Interviewer: The target is a DUF7577 domain-containing protein from Blautia, possibly just one domain of it: MNEKEALQNIRNLTKHLDNSDDRLVDTFRLAIIALNKQTPKKPDYEGDGYDRKGNMIYDTWVCPNCGEEYEVDYDDYKYCPNCGQRLDWEENHAESC

The starting nanobody is: QVQLVESGGGLVQAGGSLRLSCAASRSDISFYSLGWYRQAPGKQRELVADIRRGGRTKYADSVKGRFTIARDNAKNTAYLQMNSLKPEDTAVYYCNAGLGSDGEDELWGQGTQVTVSS

The two are predicted to dock like this:
């Protein structure tokens, strides 16, 4: 079972949960929040103009979950150091090509 | 059940101000991105303002400089301050809370009517 499957299972359990046990409902909602952070998300980028070919020059990336800002040279994180959101560096992190 | 409840809507004259509130129950909004959307009759729902968990904001061009989104995690509430209101701002305003993964865990309020006269 991967994180995406686990997330869907807990969503389903929470929908059918009896509201008489608030601690159990709160527990499952926290688990949903944690598992959502394991779903990779692409960073947002802020530009500082364009190069001669018209490509945007980026100097800052932004966590898509918490909004924390980082210099683009700090692009080795698998997870946001501030909030733990899993990051997807795919297209904008061409170094792995 | 987690609910978002909007308040602060109403009728106001053009040039006036309103402050919308969005109170959450049973969930800590500090885990969520928060947004305000609006829908006028016969139009699609559009994003008005968005605030991330860390406080980063975005605004629709039509409201920049007039509207301010804020969050107060201690009060479990989001706000939309609307200044210099225009008749074009007339719509039902909806609060949204999202986790930003796949849209499956989004929460929506029932909406509050804002009407800007003349």
């Amino acid at each position: 079972m991967n994180e995406k499957e686990a997330l869907q299972n807990i969503r389903n359990l929470t929908k059918h949960l009896d509201n008489s046990d608030d601690r159990l409902v709160d527990t499952f909602r926290l688990a949903i929040i944690a598992l959502n952070k394991q779903t990779p998300k692409k960073p947002d980028y802020e530009g500082d103009g364009y190069d001669r070919k018209g490509n945007m020059i980026y100097d800052t990336w932004v966590c898509p979950n918490c909004g924390e800002e980082y210099e683009v040279d700090y692009d080795d994180y698998k997870y946001c150091p501030n909030c733990g959101q899993r990051l997807d560096w795919e297209e904008n992190h061409a170094e792995s090509c | 059940q987690v609910q978002l409840v909007e308040s602060g809507g109403g009728l106001v004259q053009a040039g006036g101000s309103l402050r919308l509130s969005c109170a959450a129950s049973r969930s800590d909004i500090s885990f969520y991105s928060l947004g305000w959307y609006r829908q006028a009759p016969g139009k699609q729902r559009e994003l008005v303002a968005d605030i991330r968990r860390g406080g980063r904001t975005k605004y629709a061009d039509s409201v920049k400089g007039r509207f301010t989104i804020a969050r107060d995690n201690a009060k479990n509430t989001a706000y939309l301050q609307m200044n210099s209101l225009k008749p074009e701002d007339t719509a039902v305003y909806y609060c949204n809370a999202g986790l930003g993964s796949d849209g499956e865990d989004e929460l929506w309020g029932q909406g509050t009517q804002v009407t800007v006269s003349s």

Designer: Every structure and every effect on binding here is computed, not measured, and reflects how a structure prediction model rates the interface.

Interviewer: Numbering each chain sequentially, we begin with Y32I/G100T, in the binder's CDR1 and CDR3. What do these do?

Designer: The old residues have no dependable contacts, since the starting nanobody cannot be placed with confidence. The predicted effect is positive, and this becomes the working design. Binder I32 now rests against target N65, and binder T100 against target I32 and N36. Threonine may stiffen the loop while adding contact surface, but either mutation could be responsible.

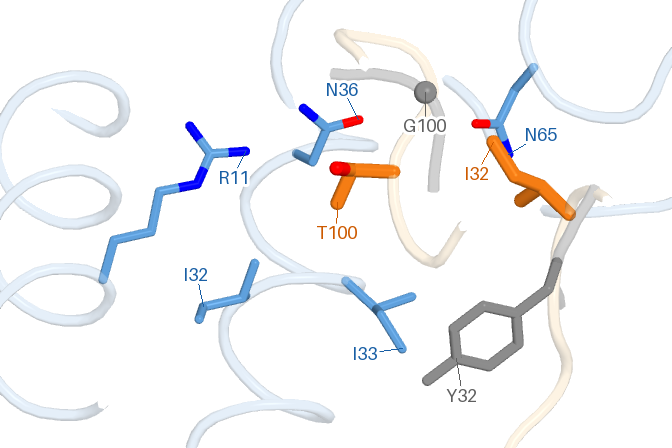
Y32I/G100T near target I32, N36 and N65, with the old binder laid onto the new pose, old side chains gray, new ones orange and target residues blue. Throughout, dashed lines are the polar contacts of just the one model drawn; the text follows the consensus of the predictions, so the two can differ.

Interviewer: Next is G54N/R56N/D102Y. In CDR2, G54 makes a backbone hydrogen bond with target C66, and R56 a salt bridge with target E46. In CDR3, D102 pairs with target R11 and hydrogen-bonds to target N36.

Designer: This ranks far worse, with no reliable placement on the target. Removing charged partners from both loops is a plausible cause.

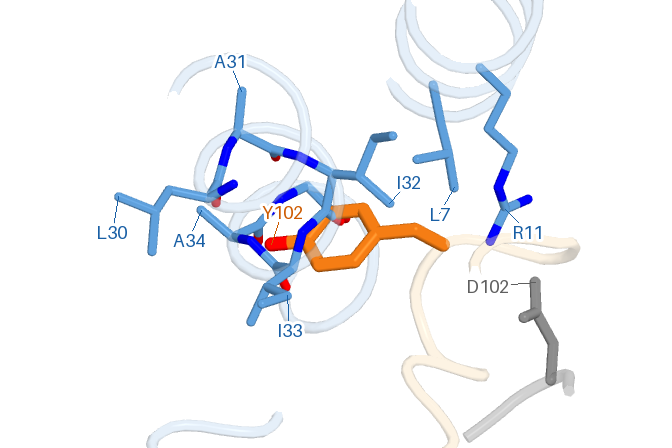
D102Y overlaid on the earlier pose, near target R11, I32 and I33.

Interviewer: What about T100L/D105E in CDR3? T100 touches target I32 and N36, while D105 lies against target R11 and I32 and forms a salt bridge with that arginine.

Designer: It is predicted to impair binding severely, and the binding mode becomes uncertain. Both side chains grow, perhaps beyond the space available.

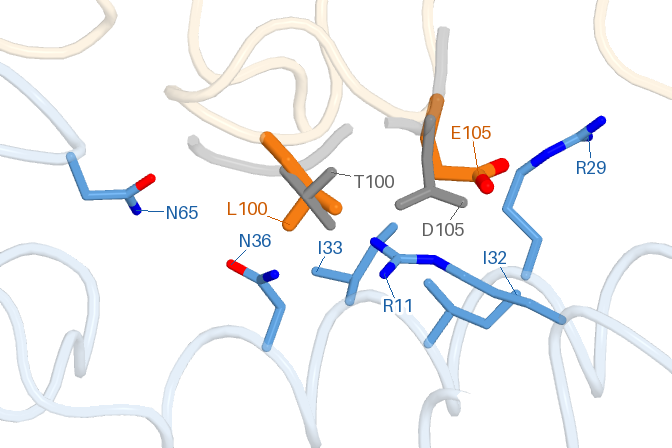
T100L/D105E with target R11, I32 and N36.

Interviewer: And D28E/L99I/S101D? D28 in CDR1 only grazes target L30. In CDR3, L99 sits against target R29 and I33, and S101 hydrogen-bonds to target N36 and K41 while touching N65.

Designer: The predicted effect is negative, and no trustworthy pose emerges. Isoleucine branches nearer the backbone than leucine, and aspartate is costly to bury, but I cannot separate those possibilities.

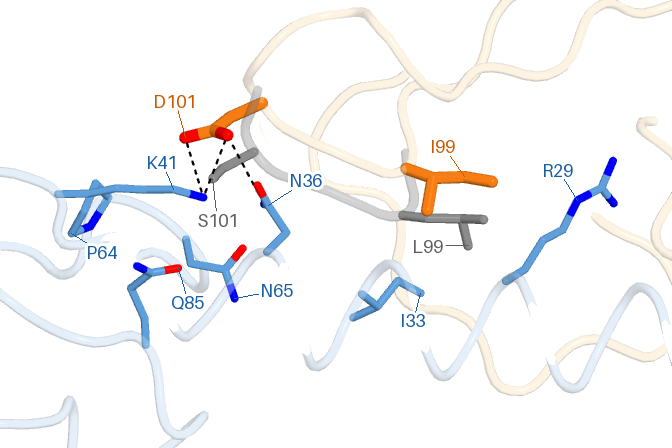
L99I and S101D near target R29, I33, K41 and N65.

Interviewer: S101A alone removes the hydroxyl facing target N36 and K41. Does that matter?

Designer: It ranks about the same, so the working design keeps serine. A101 touches target K41 and N65, and binder T100 picks up target I33. The serine's hydrogen bonds seem dispensable, or the new packing offsets their loss.

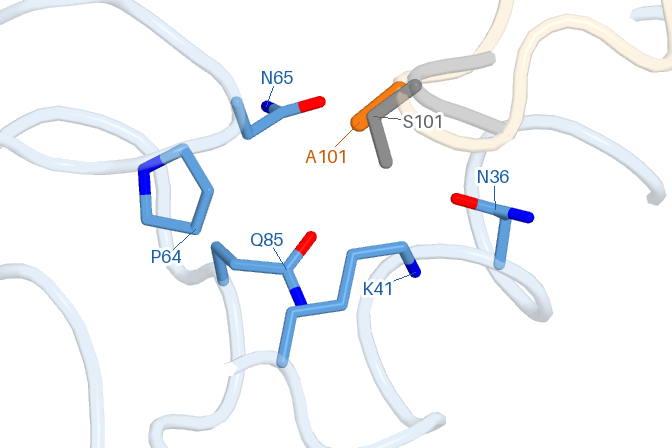
S101A with target N36, K41 and N65.

Interviewer: Then comes I32Y/G54R/T100G. Binder I32 touches target N65, G54 bonds to the backbone of target C66, and T100 contacts target I32 and N36.

Designer: The variant ranks much worse and cannot be positioned reliably. It undoes both opening mutations, which may be explanation enough, so it says little about arginine at 54.

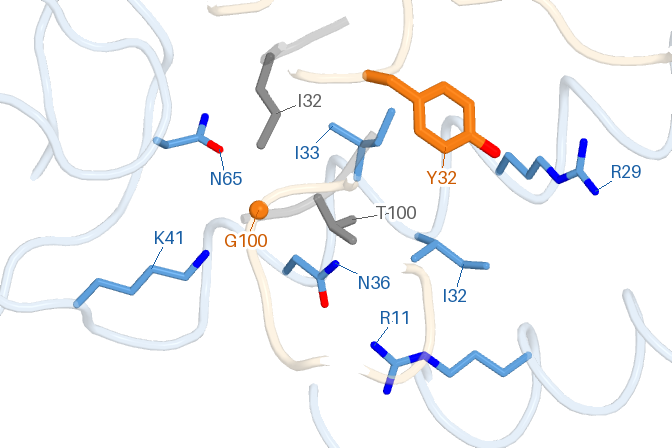
I32Y and T100G near target I32, N36 and N65.

Interviewer: How does D105Y fare, replacing the aspartate that pairs with target R11 and touches target I32?

Designer: The predicted effect is strongly negative, leaving no settled pose. Tyrosine is bulky and uncharged, so it cannot keep the salt bridge and may also crowd the target helix.

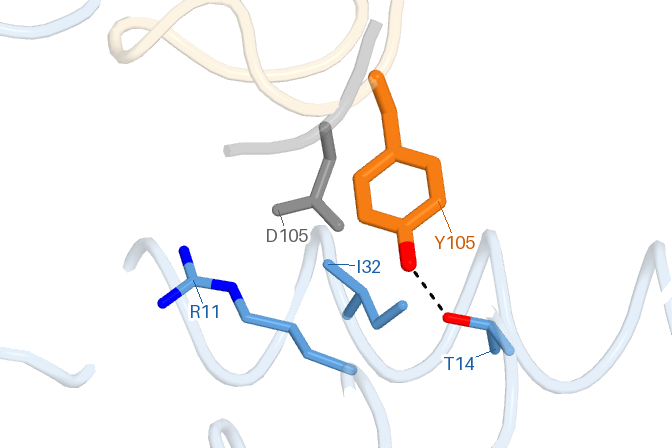
D105Y with target R11, T14 and I32.

Interviewer: L107G changes a leucine at the end of CDR3 that leans on target R29. What happens?

Designer: That ranks far worse too, and the placement becomes unreliable. Glycine leaves nothing to cover the arginine's hydrocarbon stem, and it may loosen the base of the loop.

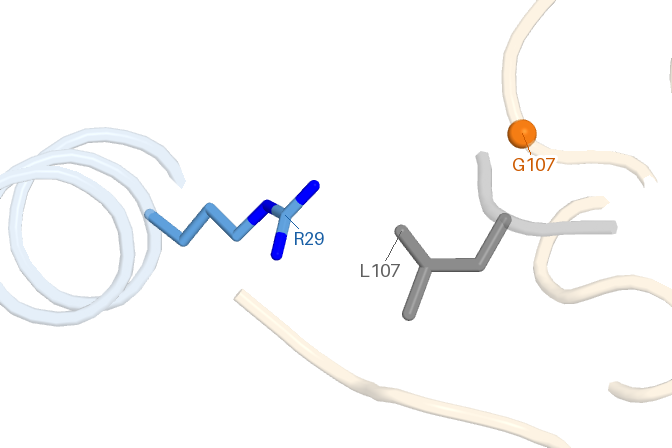
L107G overlaid on the earlier pose, beside target R29.

Interviewer: Now D102Y by itself, at the aspartate that engages target R11 and N36?

Designer: It is predicted to impair binding badly, again without a credible pose. This mutation could therefore account for the second round's result on its own. A compact carboxylate appears to suit the arginine and its neighboring amide much better than an aromatic ring.

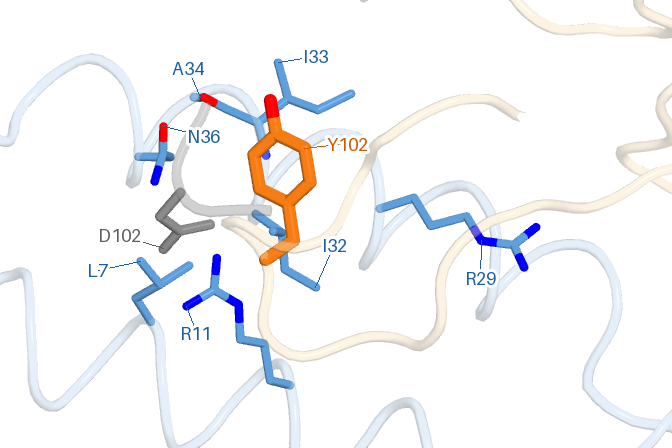
D102Y overlaid on the earlier pose, near target R11, I32 and N36.

Interviewer: Take L34M/G54V/L99F. L34 in CDR1 has no consistent target contact, G54 has its backbone bond to target C66, and L99 rests on target R29 and I33.

Designer: The predicted effect is positive, and all three join the working design. V54 nestles against target C66 and G67, F99 keeps the leucine's partners, and M34 still makes no steady contact. Binder I32 also reaches target C66. Meanwhile, binder V2 and I29 let go of target D26, and binder R26 comes close to the like charge of target R29. Added nonpolar surface probably outweighs those costs, though no single mutation can take the credit.

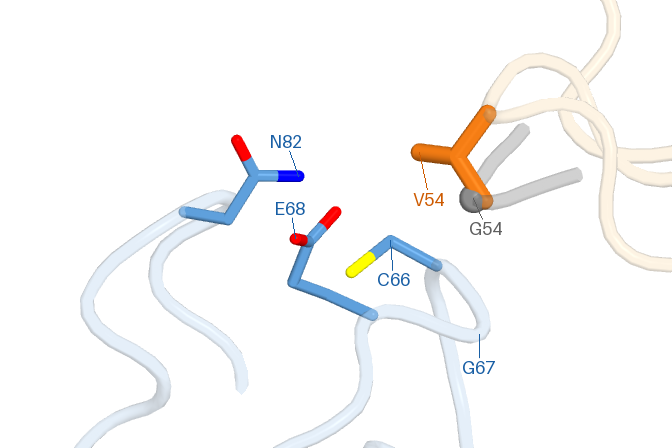
G54V with target C66, G67 and E68.

Interviewer: What of I29V/S101R/E104R? Binder I29 in CDR1 just brushes target R29. S101 now hydrogen-bonds to target N65 and the backbone of P64, and E104 in CDR3 lies against target R11.

Designer: This ranks far worse, with no dependable pose. The new arginines add positive charge to a loop facing target R11 and K41, so repulsion is a reasonable guess.

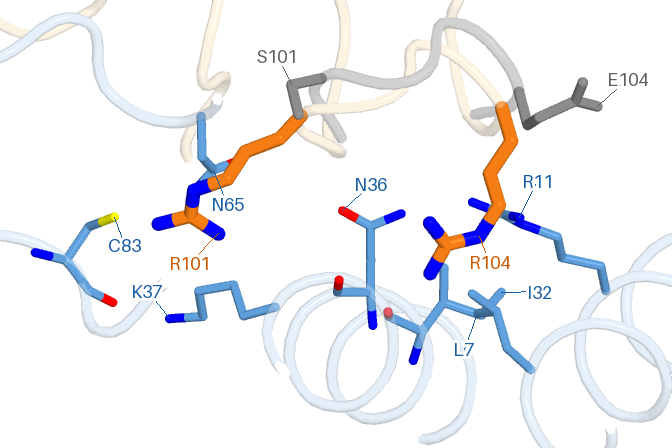
S101R and E104R overlaid on the earlier pose, near target R11, N36 and N65.

Interviewer: And I32Y/T100G/S101Y? Binder I32 contacts target N65 and C66, T100 touches target N36, and S101 bonds to target P64 and N65.

Designer: The predicted effect is heavily negative, and the model cannot settle on a placement. The starting residues are back at 32 and 100, which obscures whatever tyrosine does at 101.

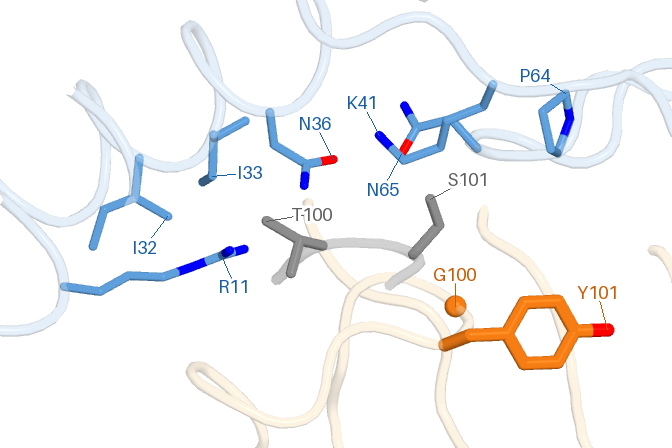
T100G and S101Y overlaid on the earlier pose, near target N36, P64 and N65.

Interviewer: I32V/S101L changes two binder residues that both touch target N65. How does it do?

Designer: Much worse in the ranking, and no convincing pose remains. Valine may fall short of the target loop, or leucine's fork may fit poorly beside it.

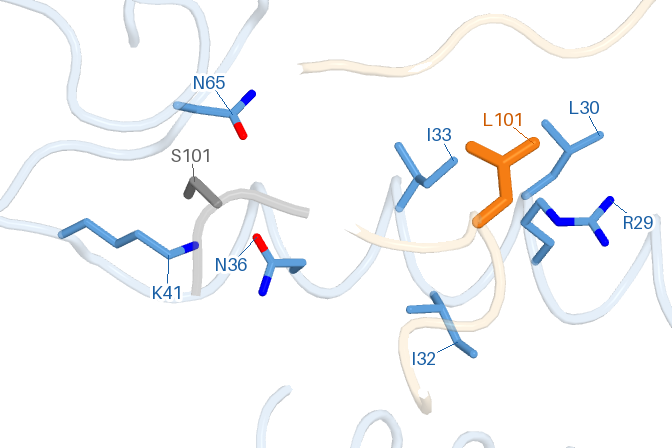
S101L overlaid on the earlier pose, near target N36, K41 and N65.

Interviewer: D105E alone keeps the charge that pairs with target R11 and adds one methylene. What is the prediction?

Designer: A large negative effect, with the pose no longer reliable. Since tyrosine also fares badly here, the site seems to need aspartate's short reach as well as its charge. This mutation could also explain the T100L/D105E result, leaving leucine at 100 unjudged.

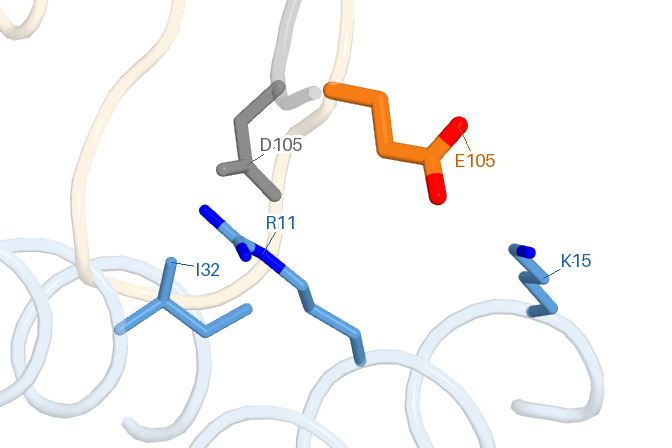
D105E overlaid on the earlier pose, with target R11, K15 and I32.

Interviewer: What about I29V alone, trimming the binder residue that skims target R29?

Designer: It is predicted to improve binding and enters the working design. V29 makes fuller contact with target R29, and binder S101 gains a hydrogen bond to target K41. The smaller side chain may let CDR1 settle closer. This also points to the arginines as the trouble in I29V/S101R/E104R.

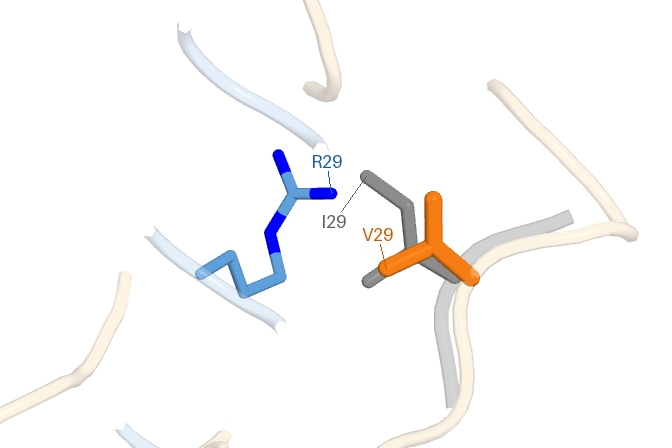
I29V beside target R29.

Interviewer: I32K puts a lysine where the binder's isoleucine meets target N65 and C66. And the result?

Designer: It ranks worse, so isoleucine stays. K32 still touches target N65 but loses C66, and binder S101 trades its hydrogen bonds with target K41 and N65 for bonds to N36. A flexible, charged side chain probably covers this spot less well than isoleucine.

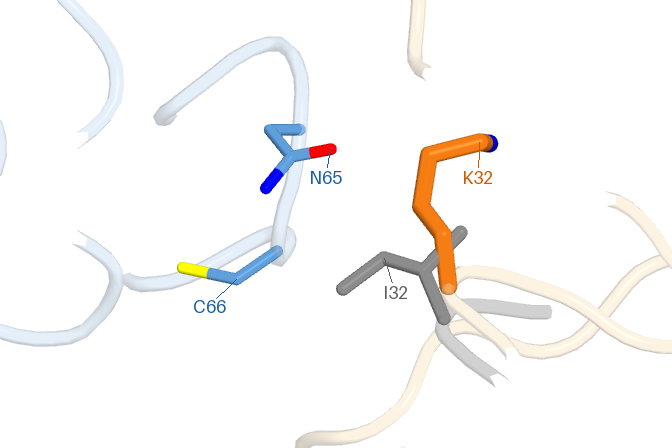
I32K with target N65 and C66.

Interviewer: S101M replaces the serine that hydrogen-bonds to target K41 and N65. How does that rank?

Designer: Better, and methionine is carried forward. M101 lies against target N65 without those hydrogen bonds. Binder D102 gains a salt bridge with target K41, and binder R52 gains a bond to the backbone of target C63 while shifting its packing from C66 to G67. Binder V29 and T100 lose touch with target R29 and I33, respectively. As with alanine, the hydroxyl seems unnecessary, and the longer, flexible chain may help its neighbors seat more favorably.

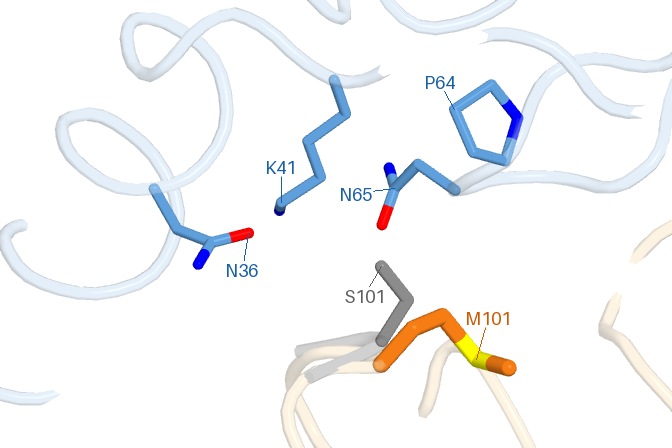
S101M with target N36, K41, P64 and N65.

Interviewer: Consider I32M/R52K. Binder I32 rests on target N65 and C66, while R52 in CDR2 hydrogen-bonds to the backbone of target C63, P64 and N65 and touches G67.

Designer: The pair is predicted to impair binding greatly, and its placement is uncertain. Lysine keeps the charge but lacks arginine's broad, flat array of hydrogen-bond donors. That is a likely cause, although methionine may contribute.

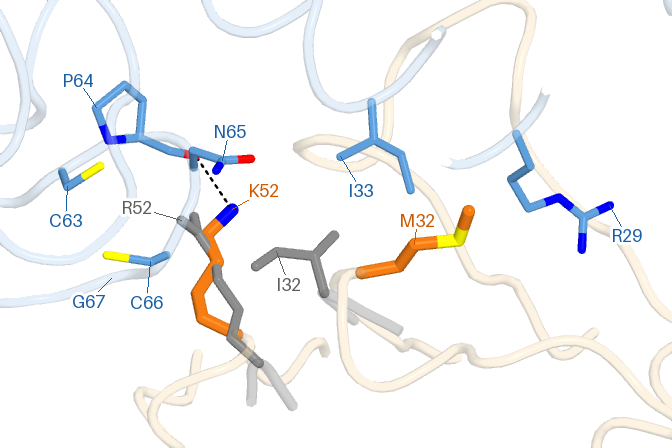
I32M/R52K with target C63, P64, N65 and C66.

Interviewer: And I32Y/V54G/T100G? Binder I32 touches target N65 and C66, V54 covers target C66 and G67, and T100 meets target N36.

Designer: It ranks far worse and yields no believable pose. All three positions return to their starting residues, and the other accumulated mutations apparently cannot compensate.

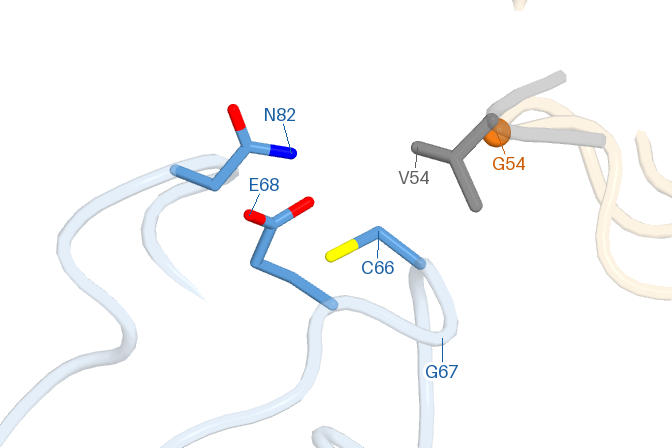
V54G with target C66, G67 and E68.

Interviewer: Which design comes out best overall?

Designer: The one reached with S101M, carrying I29V/Y32I/L34M/G54V/L99F/G100T/S101M. It ranks far better than the start, with a moderately confident predicted interface. Its sequence is: QVQLVESGGGLVQAGGSLRLSCAASRSDVSFISMGWYRQAPGKQRELVADIRRVGRTKYADSVKGRFTIARDNAKNTAYLQMNSLKPEDTAVYYCNAGFTMDGEDELWGQGTQVTVSS

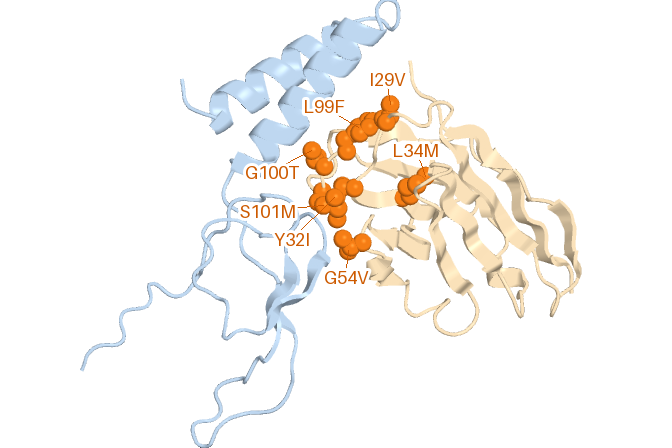
The whole final complex, with the target pale blue, the binder pale orange and side chains that differ from the start as orange spheres.

Interviewer: What does this target want from a binder?

Designer: The predictions favor an acidic CDR3 facing target R11. Binder D102 pairs with target R11 and K41 and hydrogen-bonds to N36, D105 also pairs with R11, and E104 lies against it. The single mutations support aspartate at both 102 and 105. Nearby, the favored design covers the target helix with F99 against R29 and I33, and T100 against N36, and it keeps leucine at binder position 107.

At the target's loop from P64 to C66 and its flanking residues, the predictions favor nonpolar side chains, namely binder I32, V54 and M101, alongside arginines. Binder R52 donates hydrogen bonds to the target backbone, and R56 pairs with target E46 and E69, though neither arginine is varied alone. At the edge, binder Q1 bonds to target D22 and R29, binder R26 pairs with target D26, and valine is preferred to isoleucine at binder position 29.

The clearest things to avoid are tyrosine at binder 102 or 105, glutamate at 105, glycine at 107 and lysine at 32. Combined mutations also argue against adding positive charge to CDR3, or restoring tyrosine at 32 together with glycine at 100. Keeping a residue's charge is not enough to make a swap safe in these predictions, where reach and shape appear to matter too.